Substitutions in an antibody Fv against a 4'-phosphopantetheinyl transferase

The starting design is an antibody Fv modelled against a 4'-phosphopantetheinyl transferase superfamily protein from Mycoplasmatota. All structures and binding outcomes here are computed predictions, with no affinity measurements behind them.

Target sequence: MNIGVDLVELNRFSSKNEKFFKRFMHEEEFAKFSQLNSKNQKIVYAASIWGIKEAMFKADNNYAKFAEFYIQRDENDQFWVHPNFDITISHTGRLLVAIVSKKNK

Starting design: VH: EVQLQQPGPVLVKPGASVRMSCKASGYDDDLDLNNWVKQSHGKSLEWIGIILPFIGRAKYNQKFKGKATLTVDTSSSTAYMELNSLTSEDSAVYYCTRRPMVGFDLDEEEYWGQGTSVTVSS VL: DVVLTQTPLSLPVNIGDQASISCKSTKSLVRESGKSSLDWYLQKPGQSPQLLIYLASKRFSGVPDRFSGSGSGTDFTLKISRVEAEDLGVYYCFQSAHGYTFGSGTKLEIK

The two are predicted to dock like this:
């Protein structure tokens, strides 16, 4: 299946330590995460990264080692991008949904 | 110290189902990948499937789709595998294994259960 | 569908010999990170498999330095510089780049 969907509870990231985030964040993602100024921004960022990577794993098991690949923001910092997937997220105050679609070729 | 506890040998009849557990102790991190591996007597290892404990979603080797069902109970740190419609070809040792996600600047970790021997006999 | 072919299937040695085991993949195991997702396991008689080498060449914690892995892409080699009695058993390569697959195994045994 070329589509992955993941639903994430945001509060699961609110009390986690640095080692927890390093297990699934690429070094570049962790650097960006560390620069965020607010707790809510950090939680949403971490949940986005986790949700997208779990959705990618559901679509393609080759993406099981989360810290080995990274997901970027586009040039305008509006969308999540990856060379092999189309990615979208949506979130409320409690939940985040991530949807990925494997690109052809 | 991390230990994965699997039940001892099980003898079952053809056509039955069996559900085996893999309970983690000495470790309380929810980011592990749970794998199940089959080894028939005197034969190589076969990967069955993987489940992410955080979301409880599994992905299977195509050979085992419809044969194996993987679940987790995160409150008890226990993974489960159910094998249905057993035949003599399902007689094997079944291992559970956990491999924490490798982060940057983190050492690789990996843990294996001792295996559960399943014998399907008429 | 990735197939891992190990050679030889049986490798008789004397204690102290150098041993070399080959693993060939039908597809490249290079991930987008540039690393090859090829691991080596040893299964000693009566025991669970144990990880020796990951990412083609990195030695797992506690593994003696007489074990070394090399290769990239489709061709990989495990070398033991000086075989000891505790090294006897079956060696498996394992790939995680295209699903998950074990190799056929190589039995290391005394001549």
């Amino acid at each position: 299946m070329n589509i992955g969907v993941d639903l994430v509870e945001l509060n699961r990231f609110s009390s986690k330590n640095e080692k927890f985030f390093k297990r699934f964040m690429h070094e570049e993602e962790f650097a960006k995460f560390s620069q965020l100024n607010s707790k809510n921004q950090k939680i949403v960022y971490a949940a986005s990264i986790w949700g997208i990577k779990e959705a990618m794993f559901k679509a393609d098991n080759n993406y099981a080692k989360f810290a080995e690949f990274y997901i970027q923001r586009d040039e305008n910092d509006q969308f999540w991008v990856h060379p092999n997937f189309d990615i979208t997220i949506s979130h409320t105050g409690r939940l985040l949904v991530a949807i990925v679609s494997k690109k052809n070729k | 110290e991390v230990q994965l506890q699997q039940p001892g040998p099980v003898l079952v009849k053809p056509g039955a189902s069996v559900r085996m557990s893999c309970k983690a102790s000495g470790y309380d991190d929810d980011l592990d990948l749970n794998n199940w591996v089959k080894q028939s007597h005197g034969k190589s290892l076969e990967w069955i499937g993987i489940i992410l404990p955080f979301i409880g979603r599994a992905k299977y080797n195509q050979k085992f789709k419809g044969k194996a069902t993987l679940t987790v109970d995160t409150s008890s740190s226990t993974a489960y595998m159910e094998l249905n419609s057993l035949t003599s070809e399902d007689s094997a040792v079944y291992y559970c294994t956990r491999r924490p996600m490798v982060g940057f600047d983190l050492d690789e970790e990996e843990y294996w259960g001792q295996g559960t021997s399943v014998t399907v006999s008429s | 569908d990735v197939v891992l072919t190990q050679t030889p299937l049986s490798l008789p040695v004397n204690i102290g010999d150098q041993a070399s085991i080959s693993c060939k993949s039908t597809k490249s195991l290079v991930r987008e990170s540039g690393k090859s997702s090829l691991d080596w396991y040893l299964q000693k008689p009566g025991q669970s498999p144990q990880l020796l080498i990951y990412l083609a060449s990195k030695r797992f914690s506690g593994v003696p330095d007489r074990f070394s892995g090399s290769g990239s892409g489709t061709d990989f080699t495990l070398k033991i510089s000086r075989v000891e009695a505790e090294d006897l058993g079956v060696y498996y390569c394992f790939q995680s780049a295209h699903g998950y697959t074990f190799g056929s195994g190589t039995k290391l045994e005394i001549k």

Binder residues are marked HC (heavy chain) or LC (light chain), and unmarked residues are the target's. Numbering runs sequentially along each chain, without an antibody numbering scheme.

The heavy chain lies mostly across target helices. In CDR-H1, HC Asp29 pairs with Arg23, and HC Leu31 rests against Phe20, Arg23 and Trp50. CDR-H2 covers Trp50, Glu54, Phe57 and Lys58, while CDR-H3 reaches from Phe66 to Lys22 and Phe30. The light chain hydrogen-bonds to Asn62 and His82 and forms a salt bridge with Glu68. Each variant is made from and compared with the best design so far, called the reference.

1. HC Phe54 in CDR-H2 lies against Arg12, Trp50 and Glu54, while HC Gly103 in CDR-H3 only grazes Lys22, Arg23 and Ala67. Does changing HC Phe54 to Tyr and HC Gly103 to Trp improve, impair or maintain binding? Result: It likely impairs it. The variant cannot be placed reliably on the target, so there are no new contacts to interpret. Both substitutions add bulk, and either could be responsible.

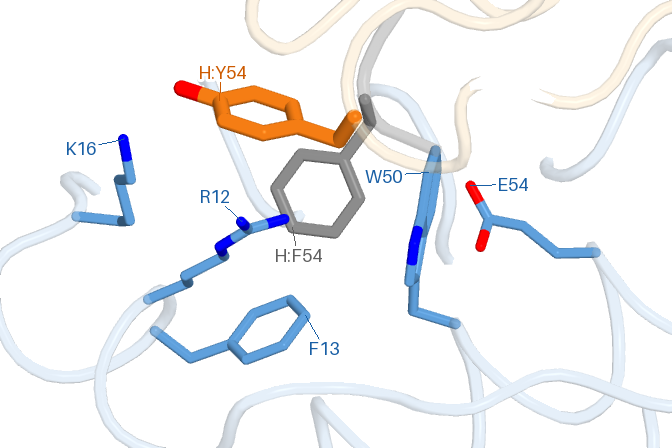
HC Phe54 to Tyr, overlaid on the reference pose near Arg12, Trp50 and Glu54, with the old side chain gray, the new one orange and target residues blue. Throughout, dashed lines are the polar contacts of just the one model drawn; the discussion ignores those that don't recur across predictions.

2. HC Leu52 in CDR-H2 touches Phe57, and HC Gly103 sits at the edge of Lys22 and Arg23. Following HC Leu52 to Ile and HC Gly103 to Trp, how does the binder compare? Result: It is predicted to bind worse than the reference, again without a dependable pose. Suspicion falls on the tryptophan shared with variant 1, which may be too large for a place that held no side chain.

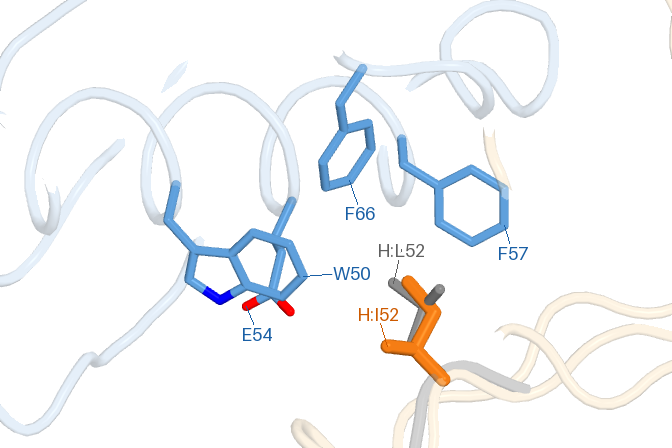
HC Leu52 to Ile, overlaid on the reference pose near Trp50, Phe57 and Phe66.

3. The same two residues are in play, HC Leu52 against Phe57 and HC Gly103 near Lys22. Is HC Leu52 to Ile with HC Gly103 to Ala likely to strengthen binding? Result: Yes, likely, and this variant becomes the reference. HC Ile52 keeps the Phe57 contact, HC Ala103 settles against Lys22, and HC Phe104 gains a backbone-to-backbone hydrogen bond with Lys22. Only HC position 103 differs from variant 2, so alanine suits it better than tryptophan, perhaps because a methyl group fits without displacing the loop. The gain over the start cannot be divided between the two substitutions.

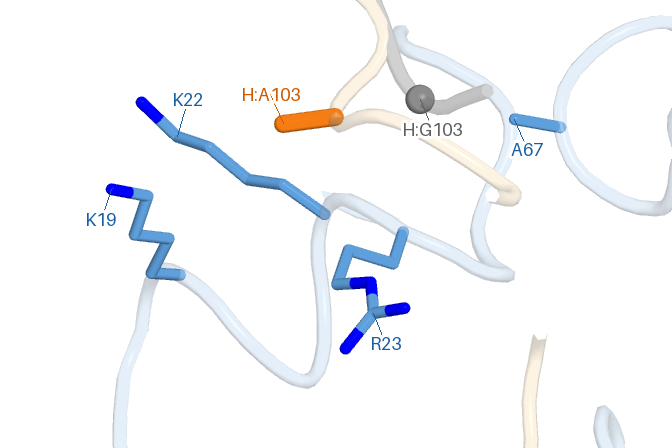
HC Gly103 to Ala, with Lys19, Lys22, Arg23 and Ala67.

4. In CDR-H3, HC Arg99 sits near the like charge of Lys65, and HC Val102 brushes Lys22 and Arg23. Should HC Arg99 to Glu with HC Val102 to Gly be avoided? Result: Yes, predicted binding drops. HC Glu99 does form a salt bridge with Lys65, but the loop shifts. HC Met101 trades its backbone hydrogen bond with Arg23 for bonds to Phe66 and Ala67, and HC Ala103 and HC Phe104 lose their newly gained Lys22 contacts. Glycine may loosen the loop enough to outweigh the better charge pairing, though neither substitution is tested alone.

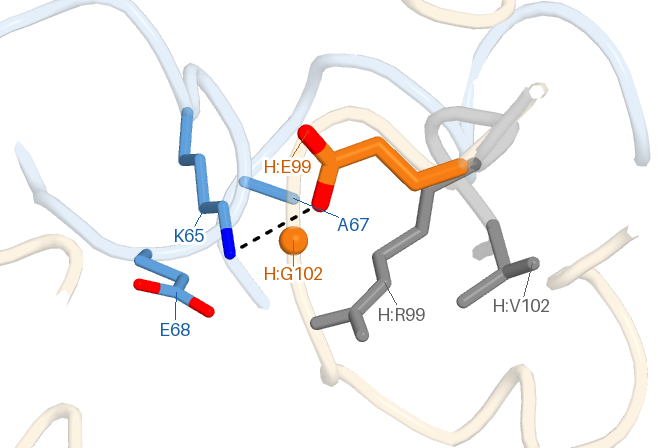
HC Val102 to Gly and HC Arg99 to Glu near Lys65, Ala67 and Glu68, with the earlier binder overlaid on the new pose.

5. In CDR-H2, HC Ile55 leans on Glu54 and Phe57, and HC Arg57 lies along Lys58. What do HC Ile55 to Ser and HC Arg57 to Thr do to binding? Result: They likely improve it, and both are carried forward. Each new hydroxyl residue hydrogen-bonds to Glu54, and HC Thr57 also contacts Phe57 and Lys58. HC Ile52 and HC Met101 reach Trp50, although CDR-H3 gives up contacts with Lys22 and Arg23. The pair plausibly works by offering a carboxylate polar partners in place of hydrocarbon, while removing a positive charge beside Lys58.

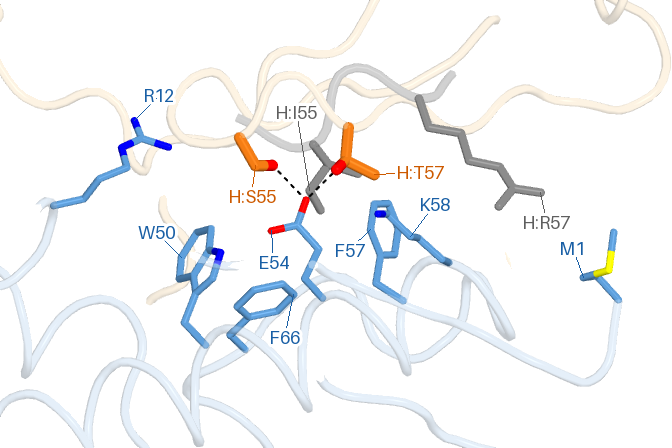
HC Ile55 to Ser and HC Arg57 to Thr, with Glu54, Phe57 and Lys58.

6. HC Phe54 now nestles among Arg12, Phe13, Phe20 and Trp50, with a backbone hydrogen bond to Arg12. LC Ser33 in CDR-L1 has only slight contact with Glu68. How does the binder fare after HC Phe54 to Tyr and LC Ser33 to Gly? Result: It is predicted to bind far worse than the reference. HC Tyr54 hydrogen-bonds to the backbone of Glu9 but leaves Phe13 and Phe20, and LC Gly33 makes no lasting contact. Lost aromatic packing and a more flexible light-chain loop could both contribute.

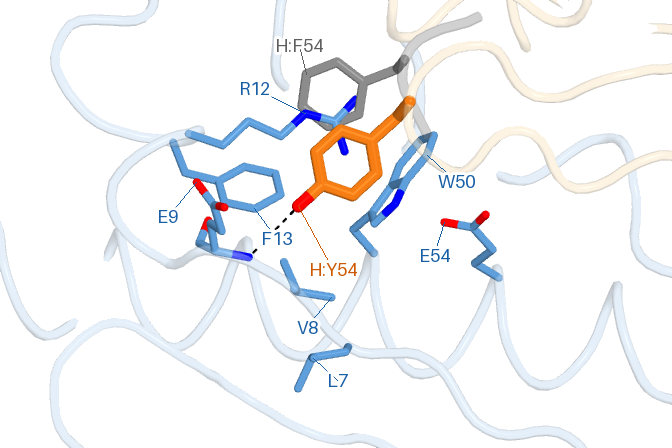
HC Phe54 to Tyr, with Glu9, Arg12, Phe13 and Trp50.

7. HC Asp29 forms a salt bridge with Arg23. LC Arg31 in CDR-L1 forms another with Glu68 and hydrogen-bonds to the backbone of Asn62. Is HC Asp29 to Trp with LC Arg31 to Ile likely to strengthen binding? Result: No, it is probably neutral, and the reference stays. HC Trp29 finds no stable partner, and LC Ile31 scarcely reaches Glu68. Both salt bridges disappear at little apparent net cost, perhaps because water competes for such pairs. New contacts from HC Leu31 to Phe24 and HC Val102 to Ala67 may also compensate.

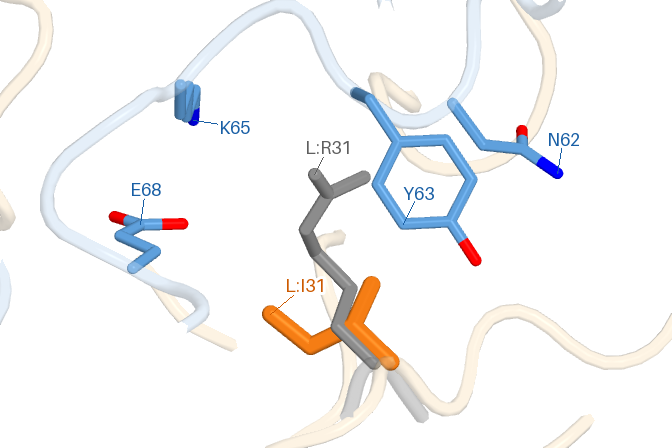
LC Arg31 to Ile, with Asn62, Tyr63, Lys65 and Glu68.

8. HC Phe54 contacts Arg12 and the aromatic group of Phe13, Phe20 and Trp50. Should HC Phe54 to Tyr, made alone, be avoided? Result: Yes, binding is expected to fall. The tyrosine keeps only its packing against Arg12. This variant isolates the cost of one hydroxyl, which probably fits poorly among the nonpolar rings. The larger drop in variant 6 suggests that LC Gly33 adds a penalty there.

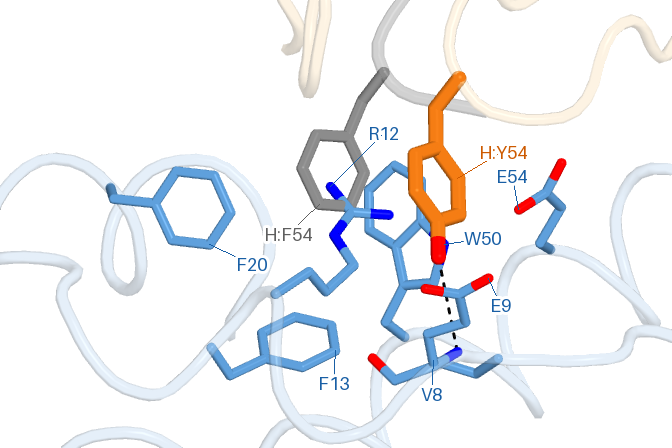
HC Phe54 to Tyr, with Arg12, Phe13, Phe20 and Trp50.

9. HC Phe54 occupies its aromatic niche, and LC Ser33 skims Glu68. Is binding improved, impaired or maintained by HC Phe54 to Tyr with LC Ser33 to Tyr? Result: It is likely impaired. LC Tyr33 reaches Phe69, Tyr70 and Pro83 and hydrogen-bonds to the Tyr70 backbone, but LC Arg31 loses its salt bridge. HC Tyr54 bonds to Arg12 and touches Trp50, yet again misses Phe13 and Phe20. The added light-chain contacts apparently cannot make up for that loss.

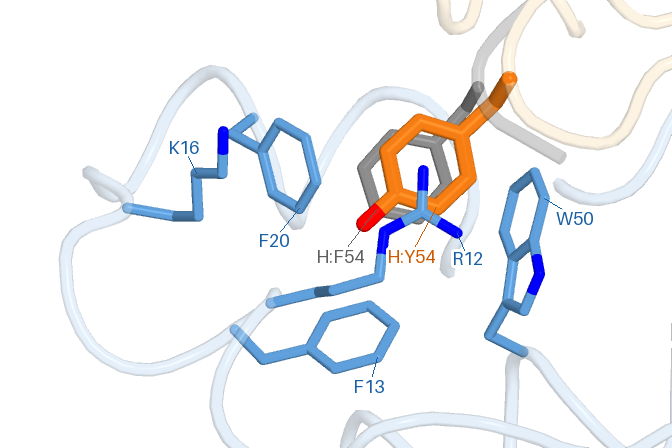
HC Phe54 to Tyr, with Arg12, Phe13, Lys16, Phe20 and Trp50.

10. HC Asp29 pairs with Arg23, and HC Met101 in CDR-H3 lies against Trp50 and Phe66. Following HC Asp29 to Gly and HC Met101 to Val, how does the binder compare? Result: It is predicted to bind worse than the reference. HC Gly29 has no persistent contact, and HC Val101 touches Lys65 and Ala67 instead of the two rings. Valine is probably too short to reach them. Variant 7 tolerates losing the aspartate, which points toward the methionine, but glycine could carry its own cost.

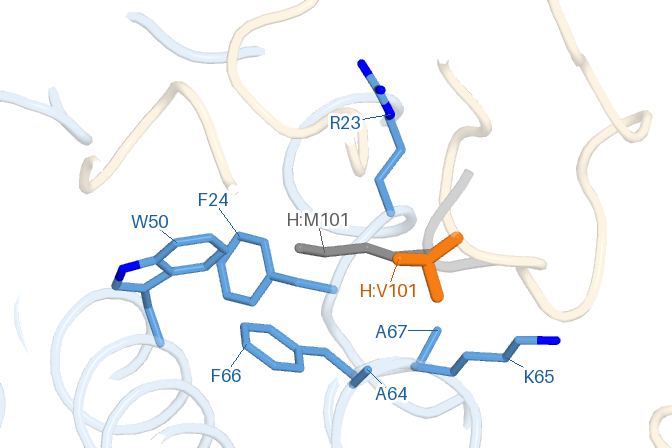
HC Met101 to Val, with Trp50, Lys65, Phe66 and Ala67.

11. HC Ile52 sits between Trp50, Phe57 and Phe66. Is HC Ile52 to Tyr likely to strengthen binding? Result: No, it probably weakens it greatly. No reliable pose emerges. A site that accommodates leucine or isoleucine likely lacks room for a rigid ring and its hydroxyl.

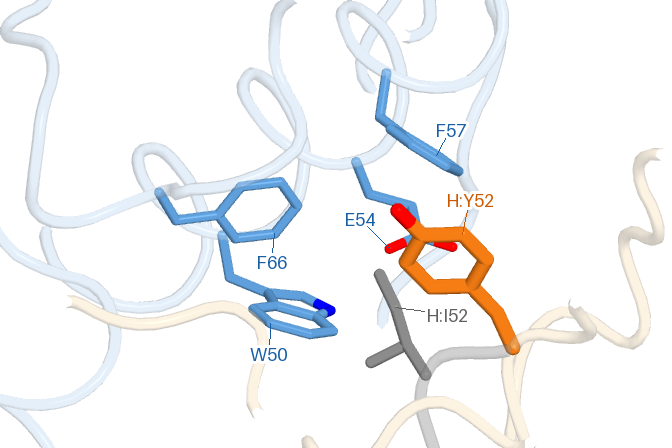
HC Ile52 to Tyr, with Trp50, Glu54, Phe57 and Phe66.

12. HC Met101 extends to Trp50 and Phe66. Should HC Met101 to Phe be avoided? Result: Yes, predicted binding declines. Phenylalanine touches the same two rings, and the only loss is between HC Leu33 and Ala64, so the contacts explain little. Taken with variant 10, the result suggests that methionine's long, flexible chain fits better than either a short branch or a stiff ring.

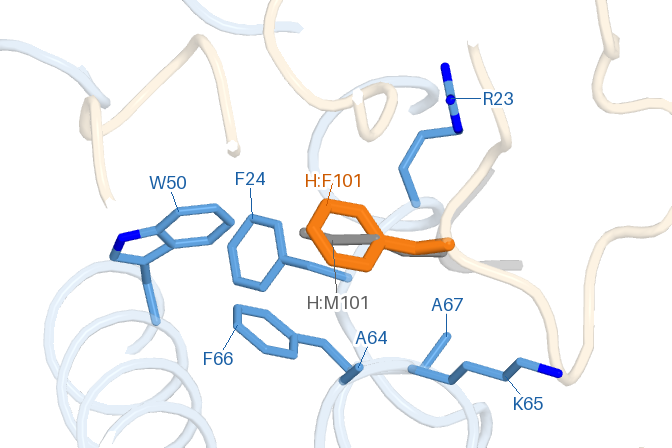
HC Met101 to Phe, with Arg23, Trp50, Ala64 and Phe66.

13. HC Ile52 contacts Trp50, Phe57 and Phe66, while LC Glu32 in CDR-L1 hydrogen-bonds to Tyr63, His82 and Asn84. What effect do HC Ile52 to Phe and LC Glu32 to Leu have on binding? Result: They likely impair it severely, leaving the pose unresolved. As in variant 11, a ring may crowd HC position 52, this time without a hydroxyl. Leucine also cannot make the glutamate's side-chain hydrogen bonds, so the blame may be shared.

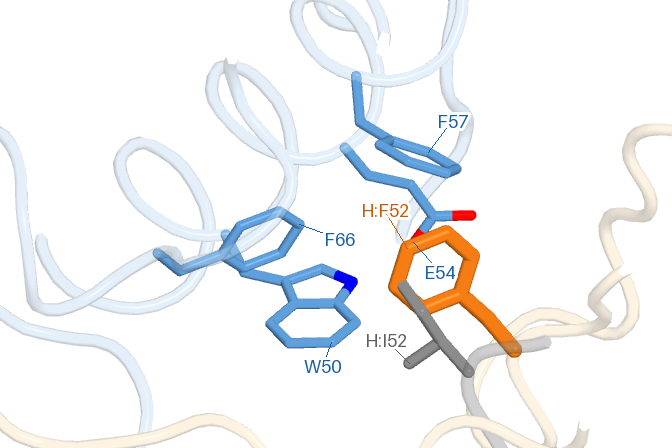
HC Ile52 to Phe, with Trp50, Glu54, Phe57 and Phe66.

14. HC Leu33 in CDR-H1 touches Ala64, and HC Phe104 in CDR-H3 rests on Lys22, Glu27 and Phe30. After HC Leu33 to Ile and HC Phe104 to Leu, where does the binder stand? Result: It is expected to bind worse than the reference. HC Ile33 hardly meets Ala64, and HC Leu104 leaves the helical patch for faint contacts with Lys65 and Glu68. A broad ring may be needed to anchor the loop there, although the two effects cannot be separated.

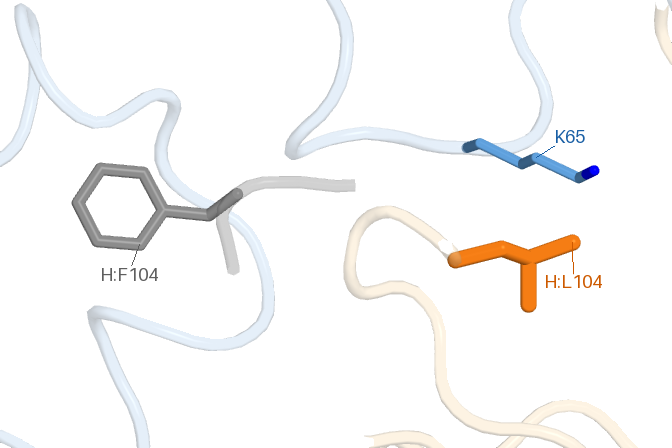
HC Phe104 to Leu near Lys65, with the earlier binder overlaid on the new pose.

15. HC Leu106 in CDR-H3 has no consistent target contact in the reference. Is HC Leu106 to Glu likely to strengthen binding? Result: Yes, likely, and it is kept. The glutamate makes no steady contact either, but HC Asp105 gains a salt bridge with Lys22, HC Ala103 returns to Lys22, and HC Met101 returns to Arg23. The benefit appears indirect: a negative charge in place of an unused hydrophobic group may favor a loop position nearer this positive patch.

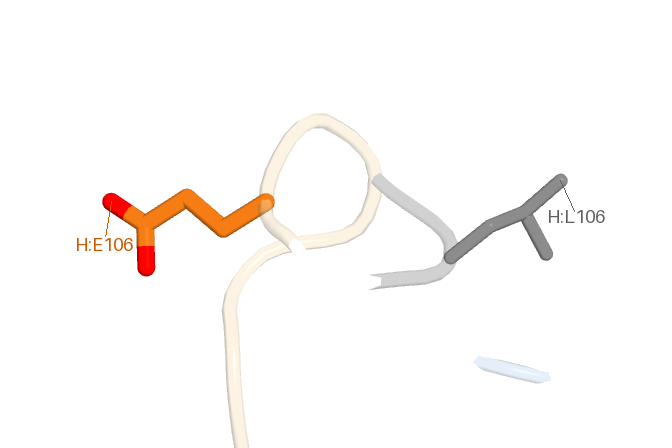
HC Leu106 to Glu, with the earlier binder overlaid on the new pose and no target residue near enough to be drawn.

Variant 15 is the best design overall, with a confidently modelled interface and far better predicted binding than the start. It carries HC Leu52 to Ile, HC Ile55 to Ser, HC Arg57 to Thr, HC Gly103 to Ala and HC Leu106 to Glu.

Final design: VH: EVQLQQPGPVLVKPGASVRMSCKASGYDDDLDLNNWVKQSHGKSLEWIGIIIPFSGTAKYNQKFKGKATLTVDTSSSTAYMELNSLTSEDSAVYYCTRRPMVAFDEDEEEYWGQGTSVTVSS VL: DVVLTQTPLSLPVNIGDQASISCKSTKSLVRESGKSSLDWYLQKPGQSPQLLIYLASKRFSGVPDRFSGSGSGTDFTLKISRVEAEDLGVYYCFQSAHGYTFGSGTKLEIK

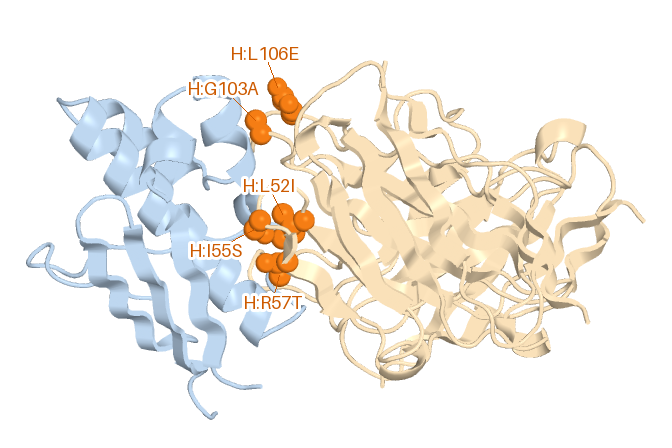
The whole final complex, with the target pale blue, the binder pale orange and side chains that differ from the start as orange spheres.

On this target, the predictions favor closely fitted nonpolar side chains around Trp50: isoleucine at HC 52 toward Phe57, phenylalanine at HC 54 toward Phe13 and Phe20, and methionine at HC 101 toward Phe66. Beside these, they favor small hydroxyl residues at HC 55 and HC 57, which together serve Glu54. Near Lys22 and Arg23, the preferred CDR-H3 has a small alanine at HC 103, a phenylalanine at HC 104 reaching Phe30, and acidic residues at HC 105 and HC 106. The light chain adds hydrogen bonds to Asn62, Tyr63 and His82, while the salt bridges from HC Asp29 and LC Arg31 appear replaceable.

The predictions argue against rings at HC 52, tyrosine at HC 54, phenylalanine at HC 101 and tryptophan at HC 103. They also discourage accepting a new salt bridge or hydrogen bond at the price of established packing.